# Substitutions in a minibinder against the KH-like domain of GTPase Der

The starting design is a helical minibinder of 76 residues: GEELSEEEVIDMVYRRLLDEFLDAIGLIDYSESQFRERFVRFLVNELGIERDDAEDIASSDKIYDLFLERLEERRQ

Its target is the KH-like domain of GTPase Der from Chlorobium phaeobacteroides: KKISTSELNRFLQQVLSELPPSTKSGRELKIKYVTQIGAHYPVFAFFCNNPDLVLSNYKRFLEKRLRQTFDFTGVPVSFRYRKK

Predicted starting complex, target first:
């Protein structure tokens, strides 16, 4: 099951609009885009200006929303947050 | 280990974006400058990636070589 990068980025922009991420120090965090990679199971790669600033609770929220939106609830998937 | 390195993740991302590009345009032999211009437009207009990020992707020193590799693989 592959989700197009266009669909993923529409999802990302909607989620960011509804609940922007916050950081511990108020430093600017920008989650820029997402795409799906992976050969045997889905891997979703999110690209950020500083992935270390993405708080754990925001990751759980974002990942849960993605699973719900694209019907991956209970399906083994992987999430990566990378600097770009 | 099966853990992907940062370089492997980036390579897989580039390959995914190039596959979506080739799906959209067909198997056209662009020059490097033609490729970069067309790829940036595609990333922005079709995939919803901001222009600065799209230009960063298209300016990678290996992206054109990967494009040519993917093009050749699809022709087989």
């Amino acid at each position: 099951k592959k989700i197009s990068t266009s669909e993923l980025n529409r999802f990302l922009q909607q989620v960011l609009s509804e609940l922007p991420p916050s950081t511990k120090s108020g430093r600017e965090l920008k989650i820029k885009y997402v795409t799906q990679i992976g050969a045997h199971y889905p891997v979703f790669a999110f690209f950020c200006n500083n992935p270390d600033l993405v708080l754990s609770n925001y990751k759980r929220f974002l990942e849960k929303r993605l699973r719900q939106t694209f019907d991956f609830t209970g399906v083994p998937v992987s999430f990566r947050y990378r600097k770009k | 280990g099966e853990e992907l390195s940062e370089e492997e993740v980036i390579d897989m991302v580039y390959r995914r974006l190039l596959d979506e590009f080739l799906d959209a345009i067909g198997l056209i032999d662009y020059s490097e400058s033609q490729f970069r211009e067309r790829f940036v437009r595609f990333l922005v207009n079709e995939l919803g990636i901001e222009r600065d990020d799209a230009e960063d992707i298209a300016s990678s020193d290996k992206i054109y070589d990967l494009f040519l590799e993917r093009l050749e693989e699809r022709r087989q």

All structures and binding outcomes here are computed predictions, not measurements.

The binder's first helix lies across the target's strands, with Val9 against target Arg82, Met12 against Ile37 and Gly38, and Val13 against Thr35, Ile37 and Phe47. Further along, binder Arg16 and Glu20 hydrogen bond to the target's backbone. The second helix meets a target helix at Thr5, Ser6 and Asn9, while the following loop and third helix reach target Lys30, Lys32 and Tyr33. Each step is compared with the parent sequence, the best design up to that point.

Step 1. Binder Ser5, in a loop, has no steady target contact, and Glu6, in the first helix, only grazes target Arg82. Is it worth putting threonine in place of Ser5 and lysine in place of Glu6? Result: Probably not; binding is predicted to fall sharply. No reliable bound arrangement emerges. Repulsion between the lysine and Arg82 is plausible, though the substitutions are not tested separately.

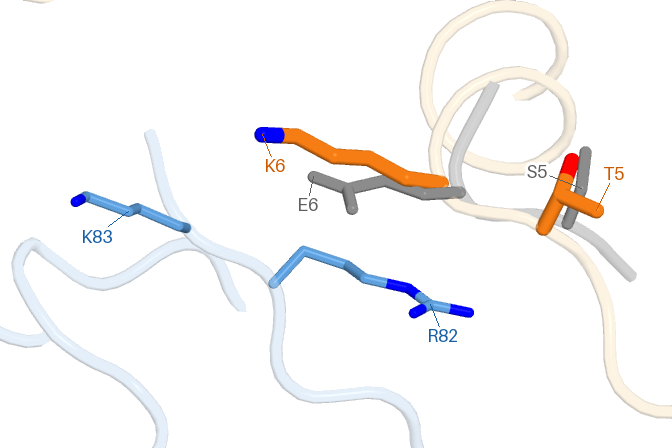
Threonine and lysine in place of binder Ser5 and Glu6, overlaid on the parent's pose, with old side chains gray, new ones orange, and target Arg82 and Lys83 blue. Only one of the repeated predictions is pictured each time, with dashes for its possible hydrogen bonds; some don't hold up in repeat predictions, and the text doesn't count them.

Step 2. Binder Leu47, in the second helix, rests against target Thr5 and Ser6 and makes a backbone hydrogen bond to Asn9. How does binding shift, if at all, with arginine in its place? Result: Predicted binding shifts far downward. The binder can no longer be placed with confidence, perhaps because a long, charged side chain fits poorly against the target helix.

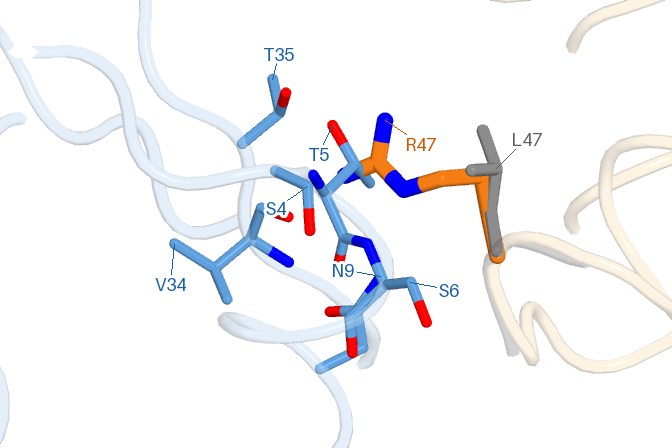
Arginine in place of binder Leu47, overlaid on the parent's pose, with target Ser4, Thr5, Ser6, Asn9, Val34 and Thr35.

Step 3. Binder Glu6 lies just within reach of target Arg82. Would aspartate in its place make a stronger or a weaker candidate? Result: Stronger, by prediction, and Asp6 joins the parent sequence. It too only brushes Arg82, so the contacts do not explain the gain. Aspartate often suits the start of a helix, which may help.

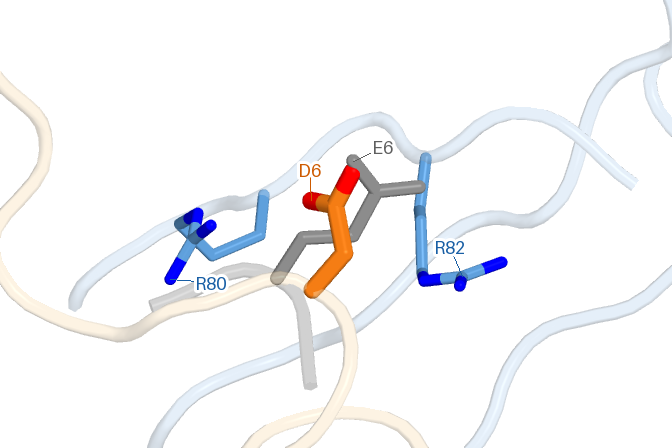
Aspartate in place of binder Glu6, with target Arg80 and Arg82.

Step 4. Binder Leu47 touches target Thr5, Ser6 and Asn9, while Asp56, in the third helix, has no lasting target contact. With proline in place of Leu47 and leucine in place of Asp56, do we lose affinity? Result: Yes, predicted affinity falls. Pro47 keeps Thr5 and Asn9 but loses Ser6, and Leu56 finds no partner. Proline may strain the helix, though either substitution could be responsible.

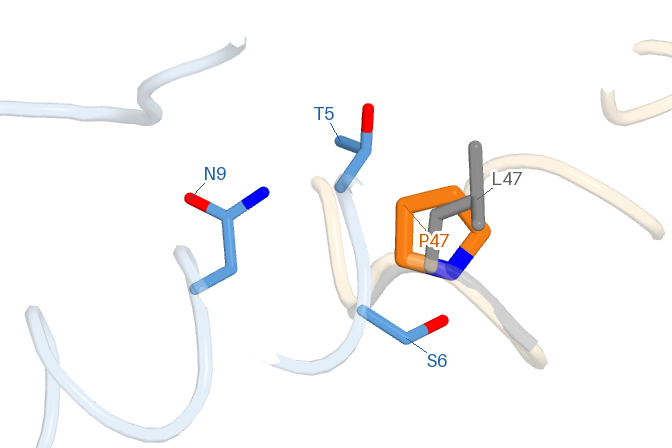
Proline in place of binder Leu47, with target Thr5, Ser6 and Asn9.

Step 5. Binder Asp53, in the third helix, lies against target Lys32 and Tyr33 and forms a salt bridge with that lysine. Is leucine in its place better, worse or a tie? Result: Far worse for predicted binding. Leu53 touches both residues and target Lys84, but the salt bridge disappears, as does one between binder Glu50 and target Lys30. Losing both may outweigh the added packing.

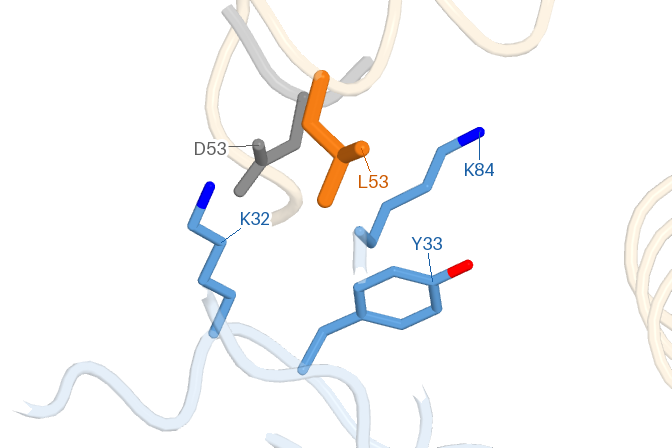
Leucine in place of binder Asp53, with target Lys32, Tyr33 and Lys84.

Step 6. Binder Leu4, in the opening loop, has no steady target contact, and Asp6 grazes target Arg82. True or false: would glutamate in place of Leu4 and isoleucine in place of Asp6 impair recognition? Result: True; modelled recognition is greatly impaired. Glu4 gains a salt bridge with target Arg80 and a backbone hydrogen bond to Arg82, and Ile6 still brushes Arg82. These contacts do not account for the drop; losing the aspartate may.

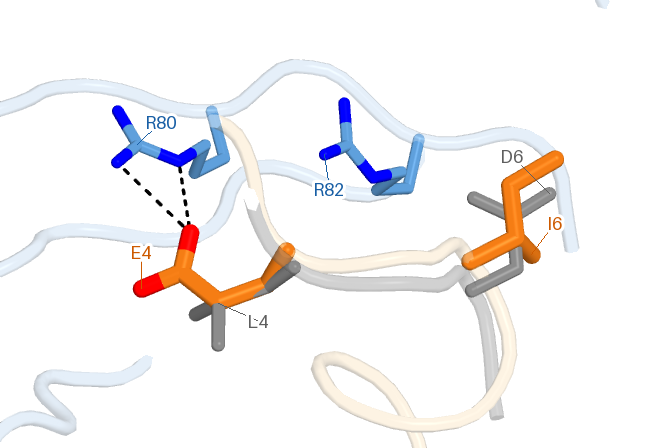
Glutamate and isoleucine in place of binder Leu4 and Asp6, with target Arg80 and Arg82.

Step 7. Binder Leu47 meets target Thr5, Ser6 and Asn9, and Ile49, in the next loop, leans on target Tyr33. Are histidine in place of Leu47 and serine in place of Ile49 worth it? Result: Probably not; a large loss of binding is predicted. His47 keeps Thr5 and Ser6 but not Asn9, and Ser49 leaves Tyr33. Binder Asp53 also leaves Tyr33 and gains a salt bridge with target Lys30, while binder Leu17 loses its contact with Thr5. Uncovering the tyrosine ring may be a major cost.

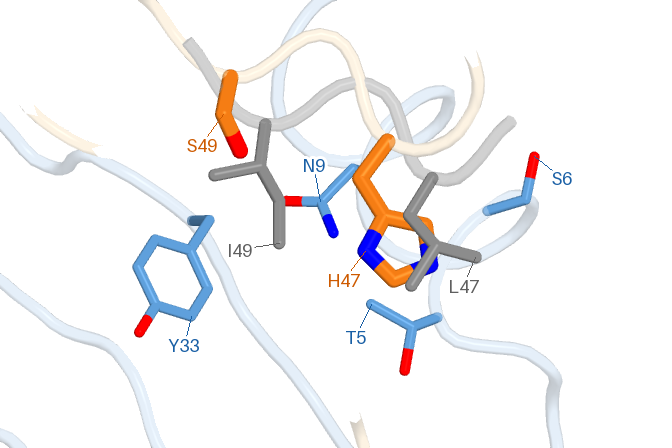
Histidine and serine in place of binder Leu47 and Ile49, with target Thr5, Ser6, Asn9 and Tyr33.

Step 8. Binder Leu47 sits against target Thr5 and Ser6, and Asp53 pairs with target Lys32 and touches Tyr33. Does binding shift with histidine in place of Leu47 and valine in place of Asp53? Result: Predicted binding hardly shifts, and the parent sequence stays. His47 touches Thr5 and hydrogen bonds to the Ser6 backbone, while Val53 contacts Lys32 and Tyr33. The salt bridge at position 53 thus seems dispensable here, though the substitutions could offset each other. Tolerance of histidine also points toward Ser49 as the trouble in step 7.

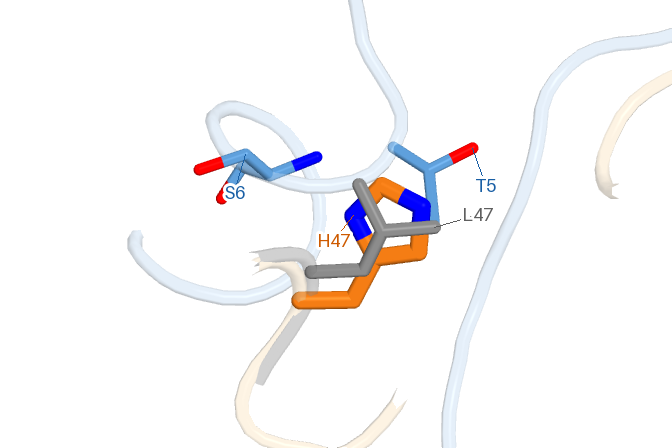
Histidine in place of binder Leu47, with target Thr5 and Ser6.

Step 9. Binder Asp6 makes only glancing contact with target Arg82. Would leucine in its place give a stronger or a weaker candidate? Result: Much weaker, by prediction, with no dependable bound arrangement. A hydrophobic side chain probably suits this spot near the target's arginines less well than an acid does.

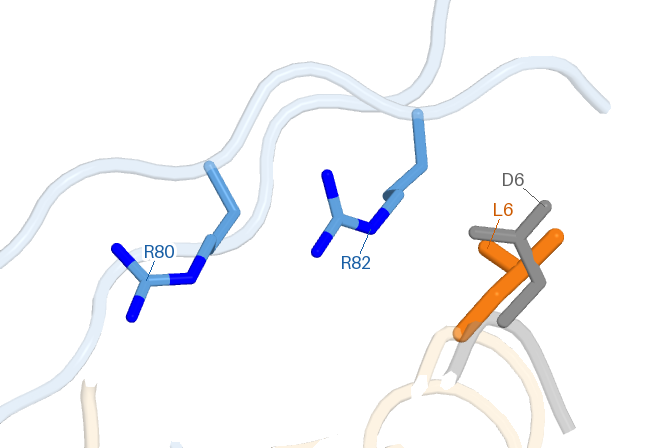
Leucine in place of binder Asp6, with target Arg80 and Arg82.

Step 10. Binder Arg16, in the first helix, hydrogen bonds to the backbone of target Ile3 and Gln36. If histidine takes its place, do we lose affinity? Result: Yes, computed affinity falls steeply, and the binder's placement becomes uncertain. Histidine likely lacks the reach and the multiple hydrogen bond donors needed to span both sites.

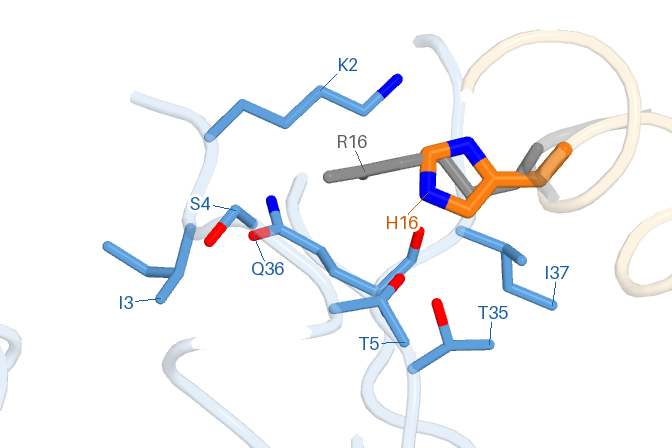
Histidine in place of binder Arg16, with target Ile3, Gln36 and their neighbours.

Step 11. Binder Glu46, in the second helix, makes a backbone hydrogen bond to target Ser6. Does serine in its place count as better, worse or a tie? Result: A tie in predicted binding, so Glu46 stays. Ser46 makes the same bond, which suggests that the backbone matters more here than the side chain.

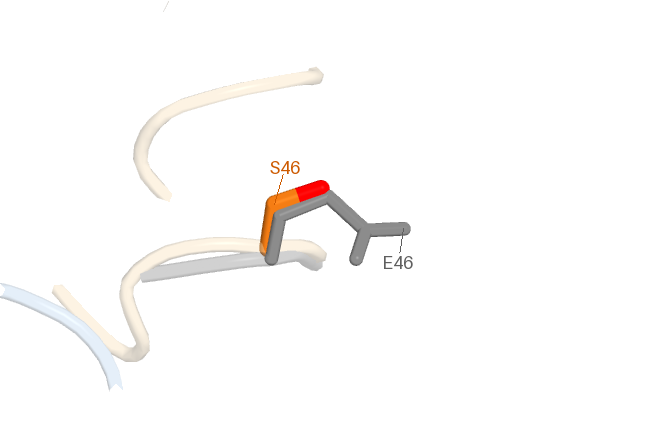
Serine in place of binder Glu46, with no target residue near enough to be drawn.

Step 12. Binder Arg16 links target Ile3 and Gln36, and Glu20, a helical turn away, rests on target Thr5 and hydrogen bonds to its backbone and side chain. True or false: would tyrosine in place of Arg16 and asparagine in place of Glu20 impair recognition? Result: True; a severe impairment is predicted. No convincing complex emerges. Both sets of hydrogen bonds are probably disrupted, but the share of each substitution is unknown.

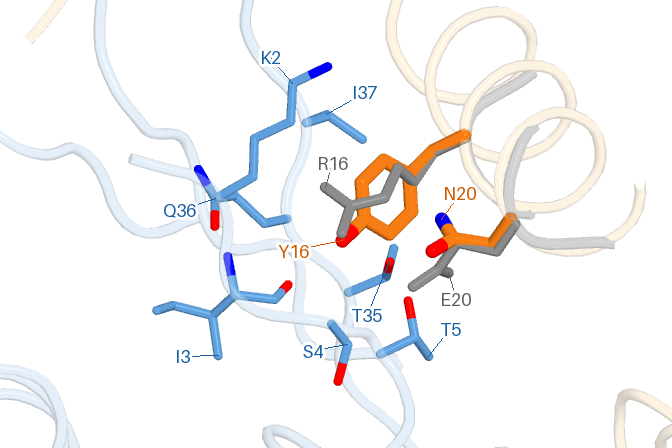
Tyrosine and asparagine in place of binder Arg16 and Glu20, overlaid on the parent's pose, with target Ile3, Thr5, Gln36 and their neighbours.

Step 13. Binder Arg16 holds the target backbone at Ile3 and Gln36. Is glutamine in its place worth it? Result: Probably not; binding is expected to fall. Gln16 hydrogen bonds to target Lys2 instead. Binder Val9 gains contact with target Ile37, while binder Leu17 loses target Thr5. The new bond seems only a partial replacement for arginine's bridge.

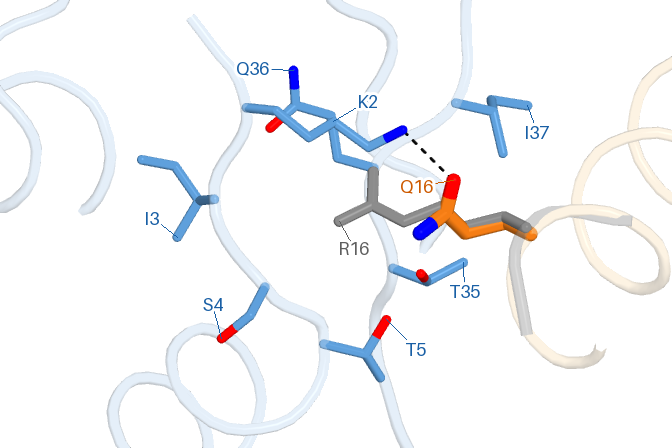
Glutamine in place of binder Arg16, with target Lys2, Ile3, Gln36 and their neighbours.

Step 14. Binder Leu47 lies on target Thr5 and Ser6, with a backbone bond to Asn9. How does binding shift, if at all, with glutamine in its place? Result: Predicted binding shifts upward, and Gln47 is carried forward. It keeps Thr5 and the Asn9 bond but no longer rests on Ser6, so no added contact explains the gain. A flexible, neutral, polar side chain may simply suit this polar patch.

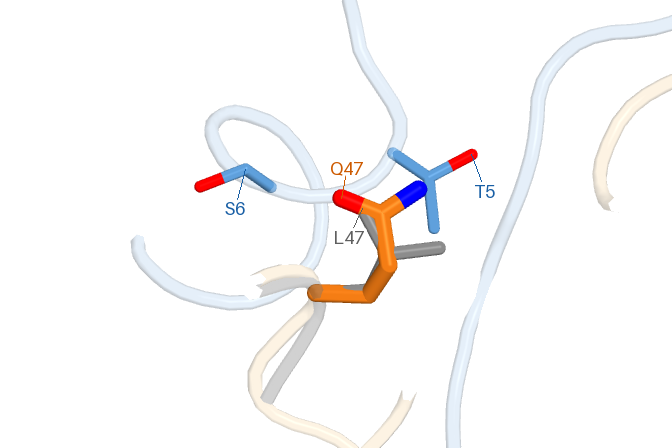
Glutamine in place of binder Leu47, with target Thr5 and Ser6.

Step 15. Binder Glu2, in the opening loop, has no steady target contact, and Ile10, in the first helix, presses against target Phe47 and Arg82. Would proline in place of Glu2 and aspartate in place of Ile10 make a stronger or a weaker candidate? Result: Stronger, as modelled, and both enter the parent sequence. Pro2 has no steady partner, Asp10 forms a salt bridge with Arg82, and binder Val9 gains contact with target Arg80. The new charge pair is the likelier cause, though it is not tested alone.

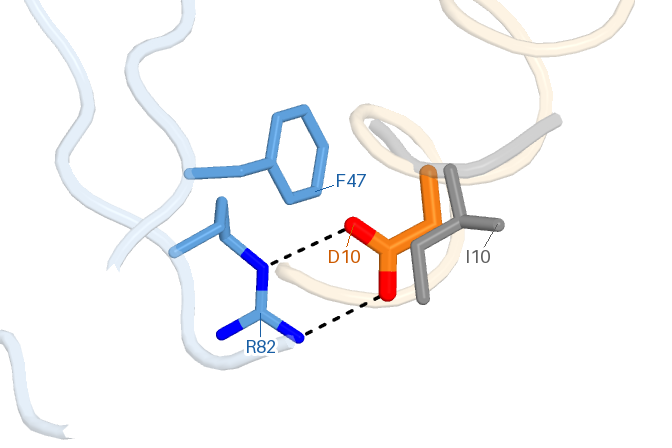
Aspartate in place of binder Ile10, with target Phe47 and Arg82.

Step 16. In the current parent sequence, binder Asp6 forms salt bridges with target Arg80 and Arg82 and lies against the latter. With phenylalanine in its place, do we lose affinity? Result: Yes, predicted affinity falls. Phe6 still rests on Arg82, but the ring apparently cannot make up for the lost salt bridges.

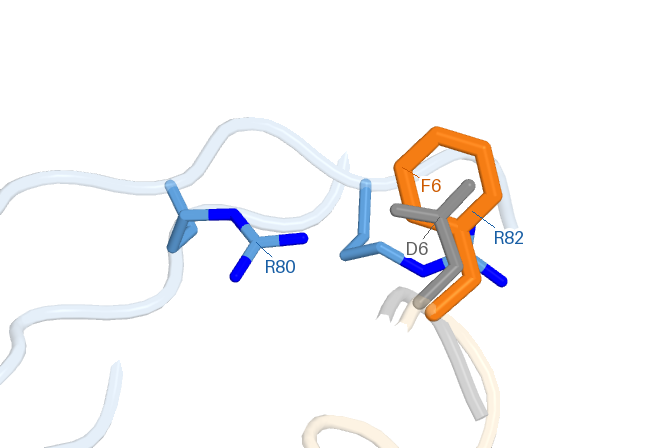
Phenylalanine in place of binder Asp6, with target Arg80 and Arg82.

The best design comes from step 15 and carries Pro2, Asp6, Asp10 and Gln47: GPELSDEEVDDMVYRRLLDEFLDAIGLIDYSESQFRERFVRFLVNEQGIERDDAEDIASSDKIYDLFLERLEERRQ

It is predicted to bind far better than the starting design, and its interface is modelled with confidence.

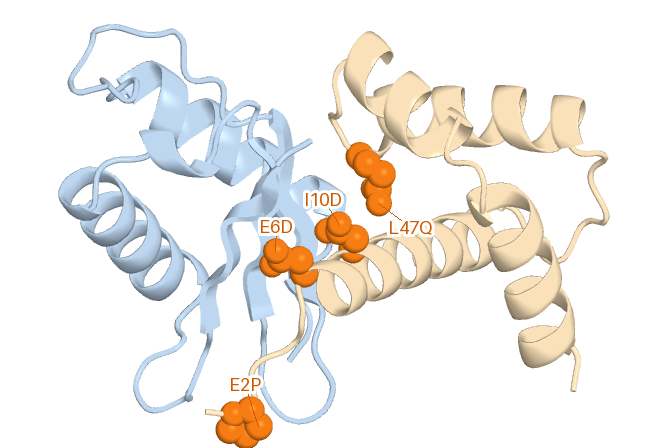
The final complex, with the target pale blue, the binder pale orange, and side chains that differ from the start as orange spheres.

Against this target, the predictions favor aspartates at binder positions 6 and 10, facing target Arg80 and Arg82, with the firmer evidence at position 6. They favor arginine at position 16 to bridge the backbone of target Ile3 and Gln36, and glutamine at position 47 against the target helix. Binder Glu20 on target Thr5 and binder Ile49 on target Tyr33 look worth keeping, although each is changed only alongside another residue. Binder Val9, Met12, Val13, Leu17 and Ile57 supply hydrophobic packing, and Tyr14 and Glu50 engage target Lys84 and Lys30 respectively, but none of these is varied. Binder position 46 accepts serine, and position 53 accepts valine when paired with His47.

The predictions disfavor hydrophobic side chains, and probably lysine, at binder position 6, along with every tested replacement of Arg16, arginine and possibly proline at position 47, and leucine at position 53. Overall, they favor a hydrophobic face over the target's strands, bordered by acids for its basic residues and by hydrogen bond partners for its exposed backbone.